Tuning an antibody Fv against a bacterial dehydratase

The surface this antibody covers is made mainly of two helices and the tail of the target chain. One helix offers a mix of charged, polar and greasy side chains, while the other is rich in alanine and runs into the tail. The target is a putative pterin-4-alpha-carbinolamine dehydratase from Phycisphaerae, and the sequence used may be just one domain of it. Nothing here is measured in a lab: the structures and the verdict on each swap all come from a computer model.

Target sequence: MANKLSSDEINTKMSRIPHWSRSGDLIERTFVFPDFIASMRFVNQISIEAERTQHHPDILVKYNKVTLGYSTHDAGGLTFKDFDGAIAADAACGI

Starting Fv: VH: EVQLVESGGGLVQPGGSLRLSCAASGFTLSNYLIHWVRQAPGKGLEWVAAIVAYADRTYYADSVKGRFTISADTSKNTAYLQMNSLRAEDTAVYYCSRYSIKTQEIVWGQGTLVTVSS VL: DIQMTQSPSSLSASVGDRVTITCRASQDIFDQLAWYQQKPGKAPKLLIYSADTLESGVPSRFSGSRSGTDFTLTISSLQPEDFATYYCQQYIVTRQTFGQGTKVEIK

In silico complex, binder last:
């Protein structure tokens, strides 16, 4: 449903999420927490948002570190949903 | 010490406008999701709006969408709630709050009263 | 939106009674639930967060528990200063929601 973003649109949106990195059609950030339980609380919040929006990140948990990766497979590139997800994740965690 | 202080409440006529302030101290406001929550006299608590200031991303309850605007001034470490087209049902004490699931800290201000009446 | 259904809406109890207030979420919110106490003319005071963690300075007679989407606030021995209205709140998502409140009246 969401349209693939142009390179200029992606560059603009990346500037608003400075803690995320881009690798091709993937944007990614690793979050660090005090302990495993805090990591899982963050994952639980992300899971609720992903189900609400029907847009799911890759989630990798390594103890107190959570790596989120957003991409939009159906669009063949990054969409506004990937950036909305990144912003929501940043808001939940704080900077 | 982390603190939030609301101000700008008062008496206003229906159809009028008012701007509330939420001044933060002890933390950088633009790094957090800031909420406004209100409570009408004798009623429960109602979430109103939220802002992620560094991403200029805003969220609104349906009851205020189109009439209220949440914003932030990072240089003053302050969030604002601009309330336009005020109605009697907007009469409430307005609180701002900060939540962080990461730190488990929940912080509320003391509230500011807005009265909308002729 | 995640609905929070709180019960009862009011109750009367005597000093020393065990009081139980419940809150049910319309979907899983894990442990991201807070309990607040509010006295007339005062701002809400945080009692419990993360479903069962007591806020600093809150008396140990207050406790919280969770079973799935059902959450309980318990006052083990009601004191005169506990006459108040109590609210639950989910904060798992940006659009926070609150229970309708439970007014605890002393007989």
């Amino acid at each position: 449903m969401a349209n693939k973003l142009s390179s200029d649109e992606i560059n603009t949106k990346m500037s608003r999420i400075p803690h995320w990195s881009r690798s091709g059609d993937l944007i990614e950030r690793t979050f660090v927490f005090p302990d495993f339980i805090a990591s899982m609380r963050f994952v639980n919040q992300i899971s609720i948002e992903a189900e609400r929006t029907q847009h799911h990140p890759d989630i990798l948990v390594k103890y107190n570190k959570v790596t989120l990766g957003y991409s939009t497979h159906d669009a063949g590139g990054l969409t506004f949903k990937d950036f909305d997800g990144a912003i929501a994740a940043d808001a939940a965690c704080g900077i | 010490e982390v603190q939030l202080v609301e101000s700008g409440g008062g008496l206003v006529q229906p159809g009028g406008s008012l701007r509330l302030s939420c001044a933060a101290s002890g933390f950088t406001l633009s790094n957090y999701l800031i909420h406004w929550v209100r409570q009408a006299p004798g009623k429960g608590l109602e979430w109103v709006a939220a802002i992620v200031a560094y991403a200029d991303r805003t969220y609104y309850a349906d009851s205020v969408k189109g009439r209220f605007t949440i914003s932030a001034d990072t240089s003053k470490n302050t969030a604002y709630l601009q309330m336009n087209s005020l109605r009697a049902e907007d009469t409430a004490v307005y609180y701002c709050s900060r939540y962080s699931i990461k730190t488990q800290e929940i912080v509320w201000g003391q509230g500011t009263l807005v009265t909308v009446s002729s | 939106d995640i609905q929070m259904t709180q019960s009862p809406s009011s109750l009367s109890a005597s000093v020393g009674d065990r009081v139980t207030i419940t809150c049910r979420a319309s979907q899983d919110i894990f442990d991201q639930l807070a309990w607040y106490q509010q006295k007339p003319g005062k701002a809400p005071k945080l009692l419990i967060y993360s479903a069962d963690t007591l806020e600093s300075g809150v008396p140990s007679r207050f406790s919280g528990s969770r079973s799935g989407t059902d959450f309980t606030l318990t006052i083990s021995s009601l004191q005169p200063e506990d006459f108040a209205t109590y609210y639950c709140q989910q904060y798992i998502v940006t659009r926070q929601t609150f229970g309708q409140g439970t007014k605890v009246e002393i007989k």

Heavy-chain residues carry the prefix H:, light-chain residues carry L:, and target residues have none. Numbering runs sequentially along each chain. At the start, the light chain meets the helix bearing Arg41, Asn44, Gln45 and Ile48, and the heavy chain reaches from Arg41 across to Ile87, Ala91 and the terminal Ile95. Each design is compared with the parent sequence, meaning the best one found up to that point.

The first design swaps H:valine 52 to methionine and L:glutamine 32 to phenylalanine. It is predicted to strengthen binding. In CDR-H2, H:Val52 rests against Ala91, and the longer methionine reaches Asp90 as well. In CDR-L1, L:Gln32 only grazes Arg41, whereas the phenylalanine lies against both Arg41 and Gln45. An aromatic face suits the long stems of these polar side chains. Either swap may supply the gain, and both enter the parent sequence.

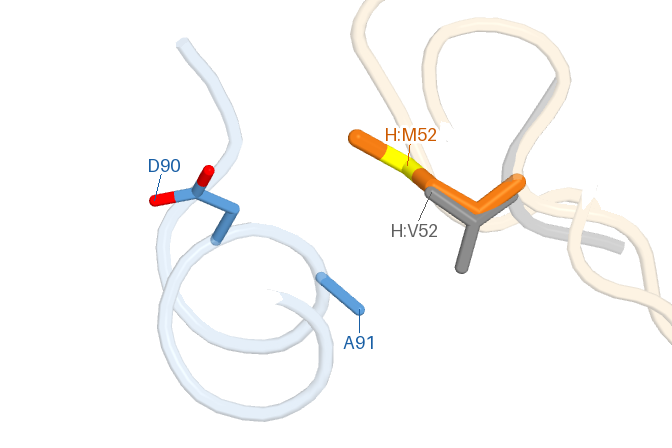
The swap of H:valine 52 to methionine beside Asp90 and Ala91, with the old side chain in gray, the new one in orange and target residues in blue. Dashes in these pictures mark polar contacts in a single prediction; the text goes by what most predictions agree on, which may be fewer bonds.

Next, two CDR-L1 swaps come together: L:aspartate 28 to histidine and L:phenylalanine 30 to leucine. The result is a much poorer predicted binder. Position L:28 hardly reaches Ile48 with either side chain, and L:Leu30 touches Asn44 and Ile48 just as the phenylalanine does. Nearby, L:Asp31 loses its snug fit against Arg41. This design cannot separate the two swaps, and neither is kept.

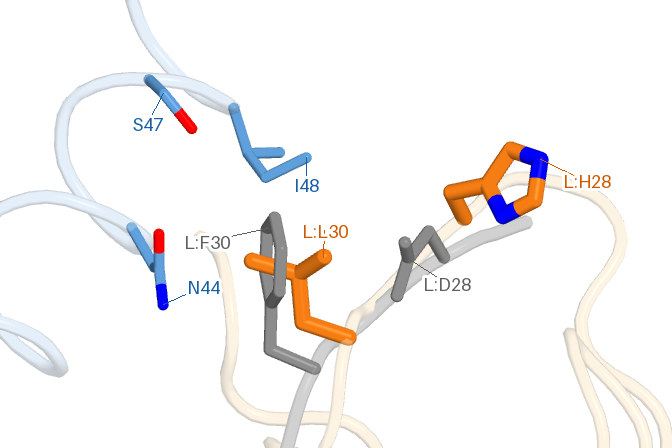
The swaps of L:phenylalanine 30 to leucine and L:aspartate 28 to histidine, with Asn44, Ser47 and Ile48.

Swapping L:phenylalanine 30 to leucine alone is expected to reduce affinity sharply. The leucine again meets Asn44 and Ile48, but both L:Asp31 and H:Ile101 loosen against Arg41. This swap is therefore enough to cause a large loss without the histidine. A broad, flat ring probably covers this stretch of helix in a way that a smaller, branched side chain cannot. L:Phe30 stays.

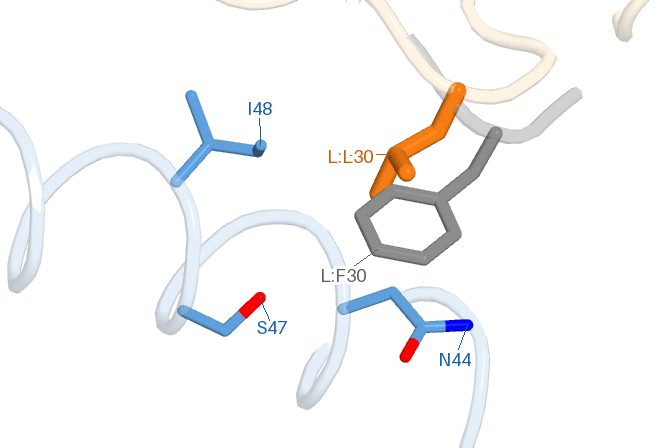
The swap of L:phenylalanine 30 to leucine, with Asn44, Ser47 and Ile48.

With H:tyrosine 99 to lysine and L:phenylalanine 32 to tyrosine, the Fv is far less likely to bind, by the model. It cannot be placed reliably on the target, so there are no new contacts to read. In the parent, H:Tyr99 of CDR-H3 brushes Arg41 and L:Phe32 lies against it. A lysine near that arginine could be repelled, and the added hydroxyl could fit badly, but both ideas are inferences. The pair is dropped.

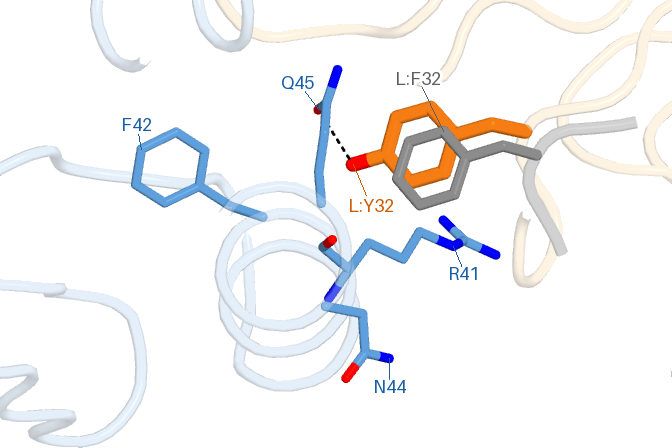
The swap of L:phenylalanine 32 to tyrosine, with Arg41, Phe42, Asn44 and Gln45.

In CDR-L3, a design swaps L:tyrosine 91 to arginine and L:isoleucine 92 to phenylalanine. This is predicted to weaken binding greatly, and the model finds no dependable arrangement for the complex. L:Tyr91 normally sits at the fringe of Arg41 and Gln45, while L:Ile92 nestles against Gln45 and Ile48 and hydrogen-bonds to Gln45 through its backbone. Positive charge near Arg41 or extra bulk against the helix could each be responsible. The parent is unchanged.

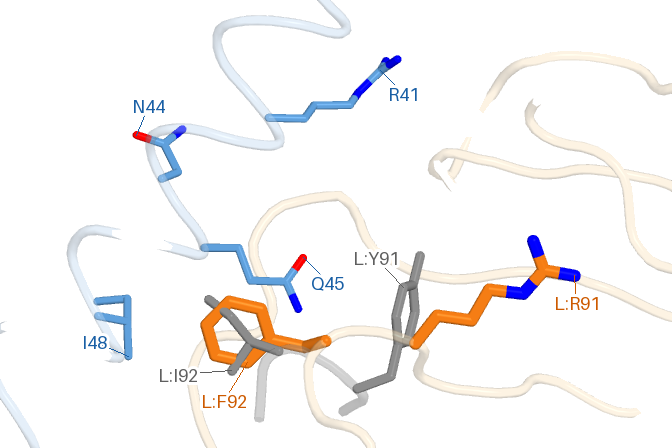
The swaps of L:isoleucine 92 to phenylalanine and L:tyrosine 91 to arginine, with Arg41, Asn44, Gln45 and Ile48.

Changing H:alanine 55 to lysine in CDR-H2 gives a far poorer predicted binder. The alanine's methyl group sits against Ile87, and with lysine the binding geometry becomes too uncertain to describe. A long, charged side chain may lack room here, and it could also be repelled by nearby Arg16. The alanine is retained.

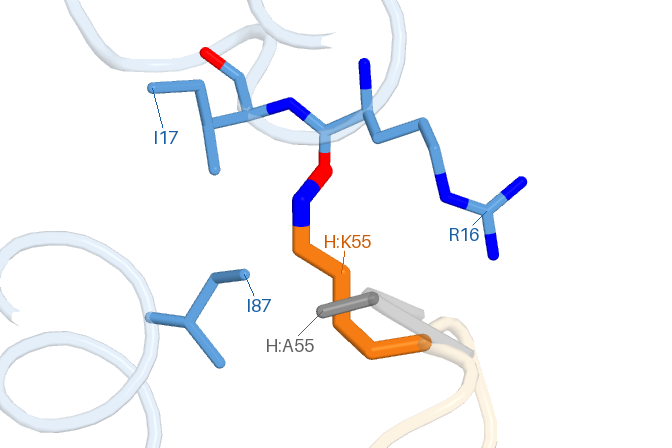
The swap of H:alanine 55 to lysine, with Arg16, Ile17 and Ile87.

The next design combines H:arginine 57 to lysine with L:phenylalanine 30 to leucine, and is expected to reduce affinity. In CDR-H2, H:Arg57 forms a salt bridge with Asp84 and leans on Ile87; the lysine keeps only the Ile87 contact. L:Leu30 still meets Asn44 and Ile48, and H:Ile101 again slips from Arg41. The drop is milder than with the leucine alone, which suggests that losing the salt bridge adds no harm. Neither swap goes forward.

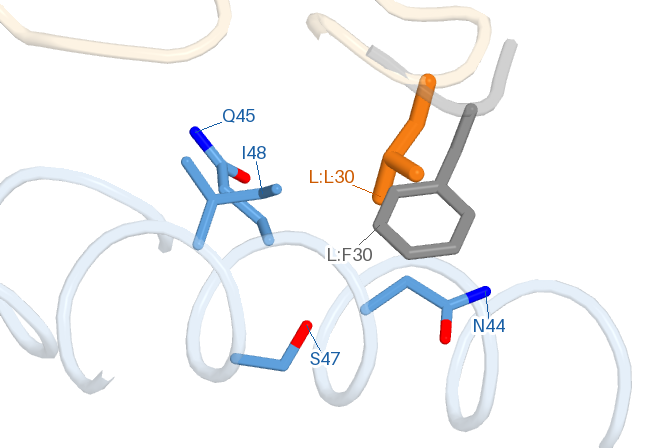
The swap of L:phenylalanine 30 to leucine, with Asn44, Gln45, Ser47 and Ile48.

Swapping H:arginine 57 to leucine makes the Fv more likely to bind, by the model. The leucine gives up the bridge to Asp84 and keeps the contact with Ile87. Around it, H:Ala55 trades its own Ile87 contact for a backbone hydrogen bond to Arg16, and H:Gln104 settles against Arg41. An exposed salt bridge often yields little because water competes for both charges, so a compact hydrophobic neighbor for Ile87 may be worth more. H:Leu57 joins the parent sequence.

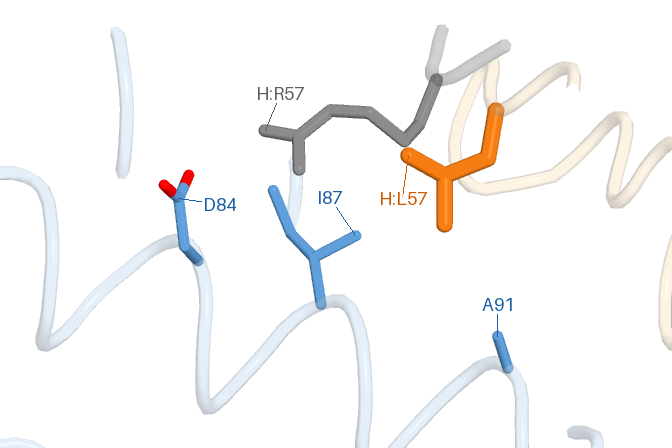
The swap of H:arginine 57 to leucine, with Asp84, Ile87 and Ala91.

On this parent, L:phenylalanine 32 to tyrosine is tried by itself and is predicted to weaken binding. The ring still lies against Arg41 and Gln45, and the tyrosine even gains a hydrogen bond to the backbone of Arg41, while H:Lys102 loses touch with Phe33. The new bond may not repay the cost of pulling a hydroxyl out of water. The loss is smaller than when H:Lys99 came along, hinting that the lysine did harm too, although the parents differ. L:Phe32 remains.

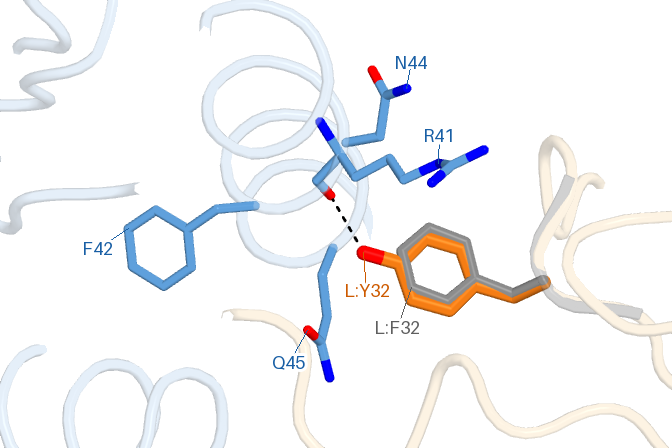
The swap of L:phenylalanine 32 to tyrosine, with Arg41, Phe42, Asn44 and Gln45.

In CDR-H1, H:asparagine 31 to isoleucine yields a poorer predicted binder. Both side chains touch Ile95, but only with asparagine does the backbone hydrogen-bond to the backbone of that residue. A side chain that branches close to the main chain may shift the loop enough to break this bond. The swap is discarded.

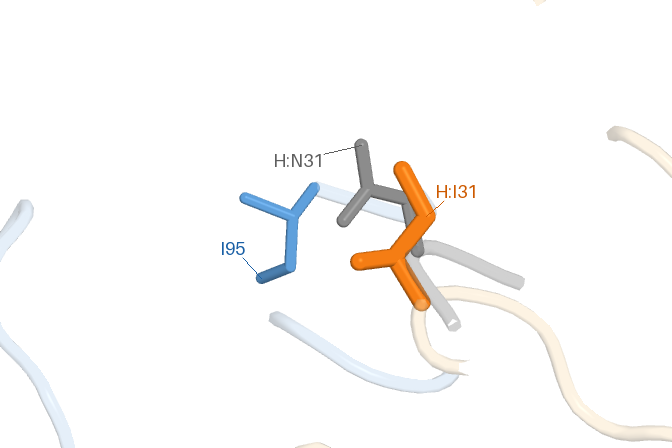
The swap of H:asparagine 31 to isoleucine, with Ile95.

Another design swaps H:leucine 29 to valine and H:lysine 102 to arginine, and is expected to enhance affinity. Position H:29, in CDR-H1, has no lasting contact with the target before or after. In CDR-H3, H:Arg102 keeps the lysine's contacts with Phe33 and Cys93 and adds hydrogen bonds to the backbone of Cys93, Gly94 and Ile95. Its guanidinium group can serve several backbone oxygens at once, which may outweigh the like charge of nearby Arg29. The contacts point to the arginine, but an indirect effect of the valine is not excluded. Both pass into the parent sequence.

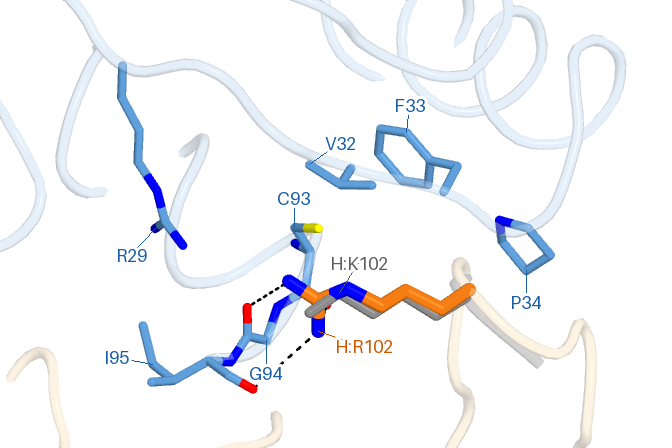
The swap of H:lysine 102 to arginine, with Arg29, Phe33, Cys93, Gly94 and Ile95.

Reverting H:methionine 52 to valine while swapping L:isoleucine 92 to threonine leaves the Fv much less likely to bind, by the model. The methionine spans Ala91 and Ile95 in this parent, whereas the valine touches Ile87 and Ala91. The threonine keeps Ile48 but loses Gln45, including the backbone hydrogen bond. The whole Fv shifts, H:Asn31 loses its bond to Ile95, and H:Tyr54 gives up its Pro18 contact and its bond to His19. Holds in both chains change together, so neither swap can be singled out, and both are set aside.

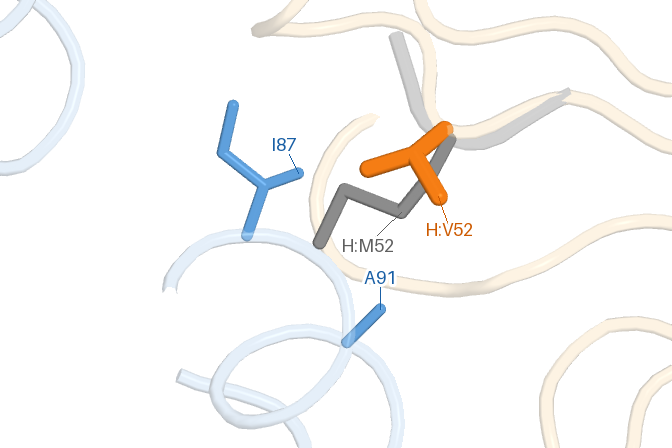
The swap of H:methionine 52 to valine, with Ile87 and Ala91 and the old binder laid onto the new pose.

With H:glutamine 104 to alanine and L:valine 93 to threonine, predicted binding is about the same. The alanine in CDR-H3 gives up most of the glutamine's contact with Arg41, and position L:93 only skims Ile48 either way. Unless the effects cancel, neither side chain contributes much. The parent sequence stands.

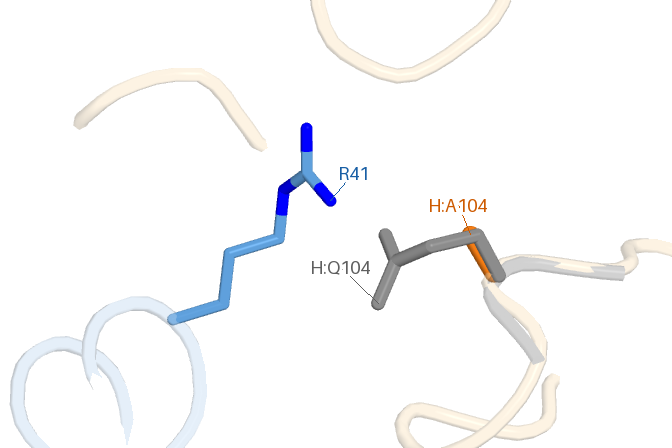
The swap of H:glutamine 104 to alanine, with Arg41.

Shortening L:isoleucine 92 to valine gives an equally good predicted binder, or close to it. The valine no longer presses against Gln45, but it keeps the backbone hydrogen bond to that residue and the contact with Ile48. Those retained features seem to matter more than isoleucine's extra carbon. With no gain, L:Ile92 stays.

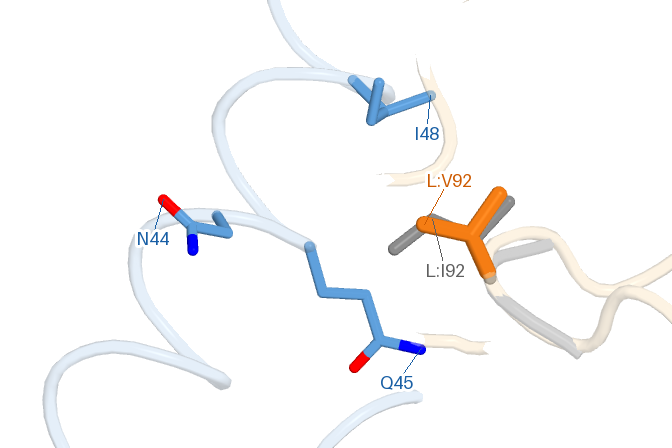
The swap of L:isoleucine 92 to valine, with Asn44, Gln45 and Ile48.

Swapping H:arginine 102 to asparagine is predicted to weaken binding severely. The asparagine still touches Phe33 and removes the like-charge pairing with Arg29, but it loses the Cys93 contact and the hydrogen bonds to the tail. It is probably too short to reach them, which supports the idea that arginine's hold on the tail outweighs the repulsion. H:Arg102 is kept.

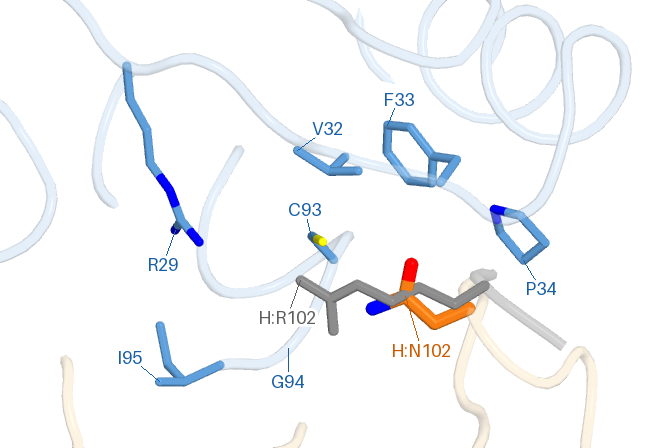
The swap of H:arginine 102 to asparagine, with Arg29, Phe33, Cys93, Gly94 and Ile95.

The best design overall carries H:Val29, H:Met52, H:Leu57, H:Arg102 and L:Phe32. It is a far better predicted binder than the starting Fv, and the model is confident about its interface.

Final Fv: VH: EVQLVESGGGLVQPGGSLRLSCAASGFTVSNYLIHWVRQAPGKGLEWVAAIMAYADLTYYADSVKGRFTISADTSKNTAYLQMNSLRAEDTAVYYCSRYSIRTQEIVWGQGTLVTVSS VL: DIQMTQSPSSLSASVGDRVTITCRASQDIFDFLAWYQQKPGKAPKLLIYSADTLESGVPSRFSGSRSGTDFTLTISSLQPEDFATYYCQQYIVTRQTFGQGTKVEIK

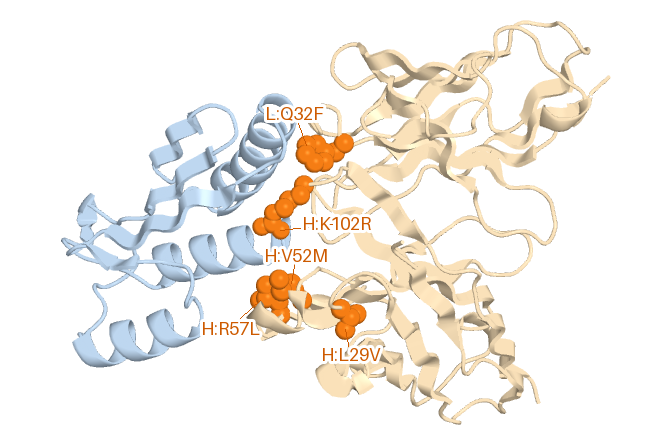
The whole final complex, with the target in pale blue, the binder in pale orange and side chains that differ from the start as orange spheres.

Along the helix from Arg41 to Ile48, the predictions favor phenylalanines at L:30 and L:32, and isoleucine or valine at L:92 with its backbone bond to Gln45 intact. L:Asp31 and H:Ile101 flank Arg41, though neither is varied here. On the other helix, they favor leucine at H:57 against Ile87, a small residue at H:55 and probably methionine at H:52. At the tail, they favor asparagine at H:31 and the long hydrogen-bond donor arginine at H:102. Positions H:104 and L:93 appear tolerant.

The predictions argue against leucine at L:30, a hydroxyl on the L:32 ring, isoleucine at H:31, lysine at H:55 and a short side chain at H:102. New positive charge near Arg41 also looks risky, though it is only tried alongside other swaps. Overall, the modelled target prefers well-fitted hydrophobic cover on its helices and hydrogen bonds to the backbone of its tail.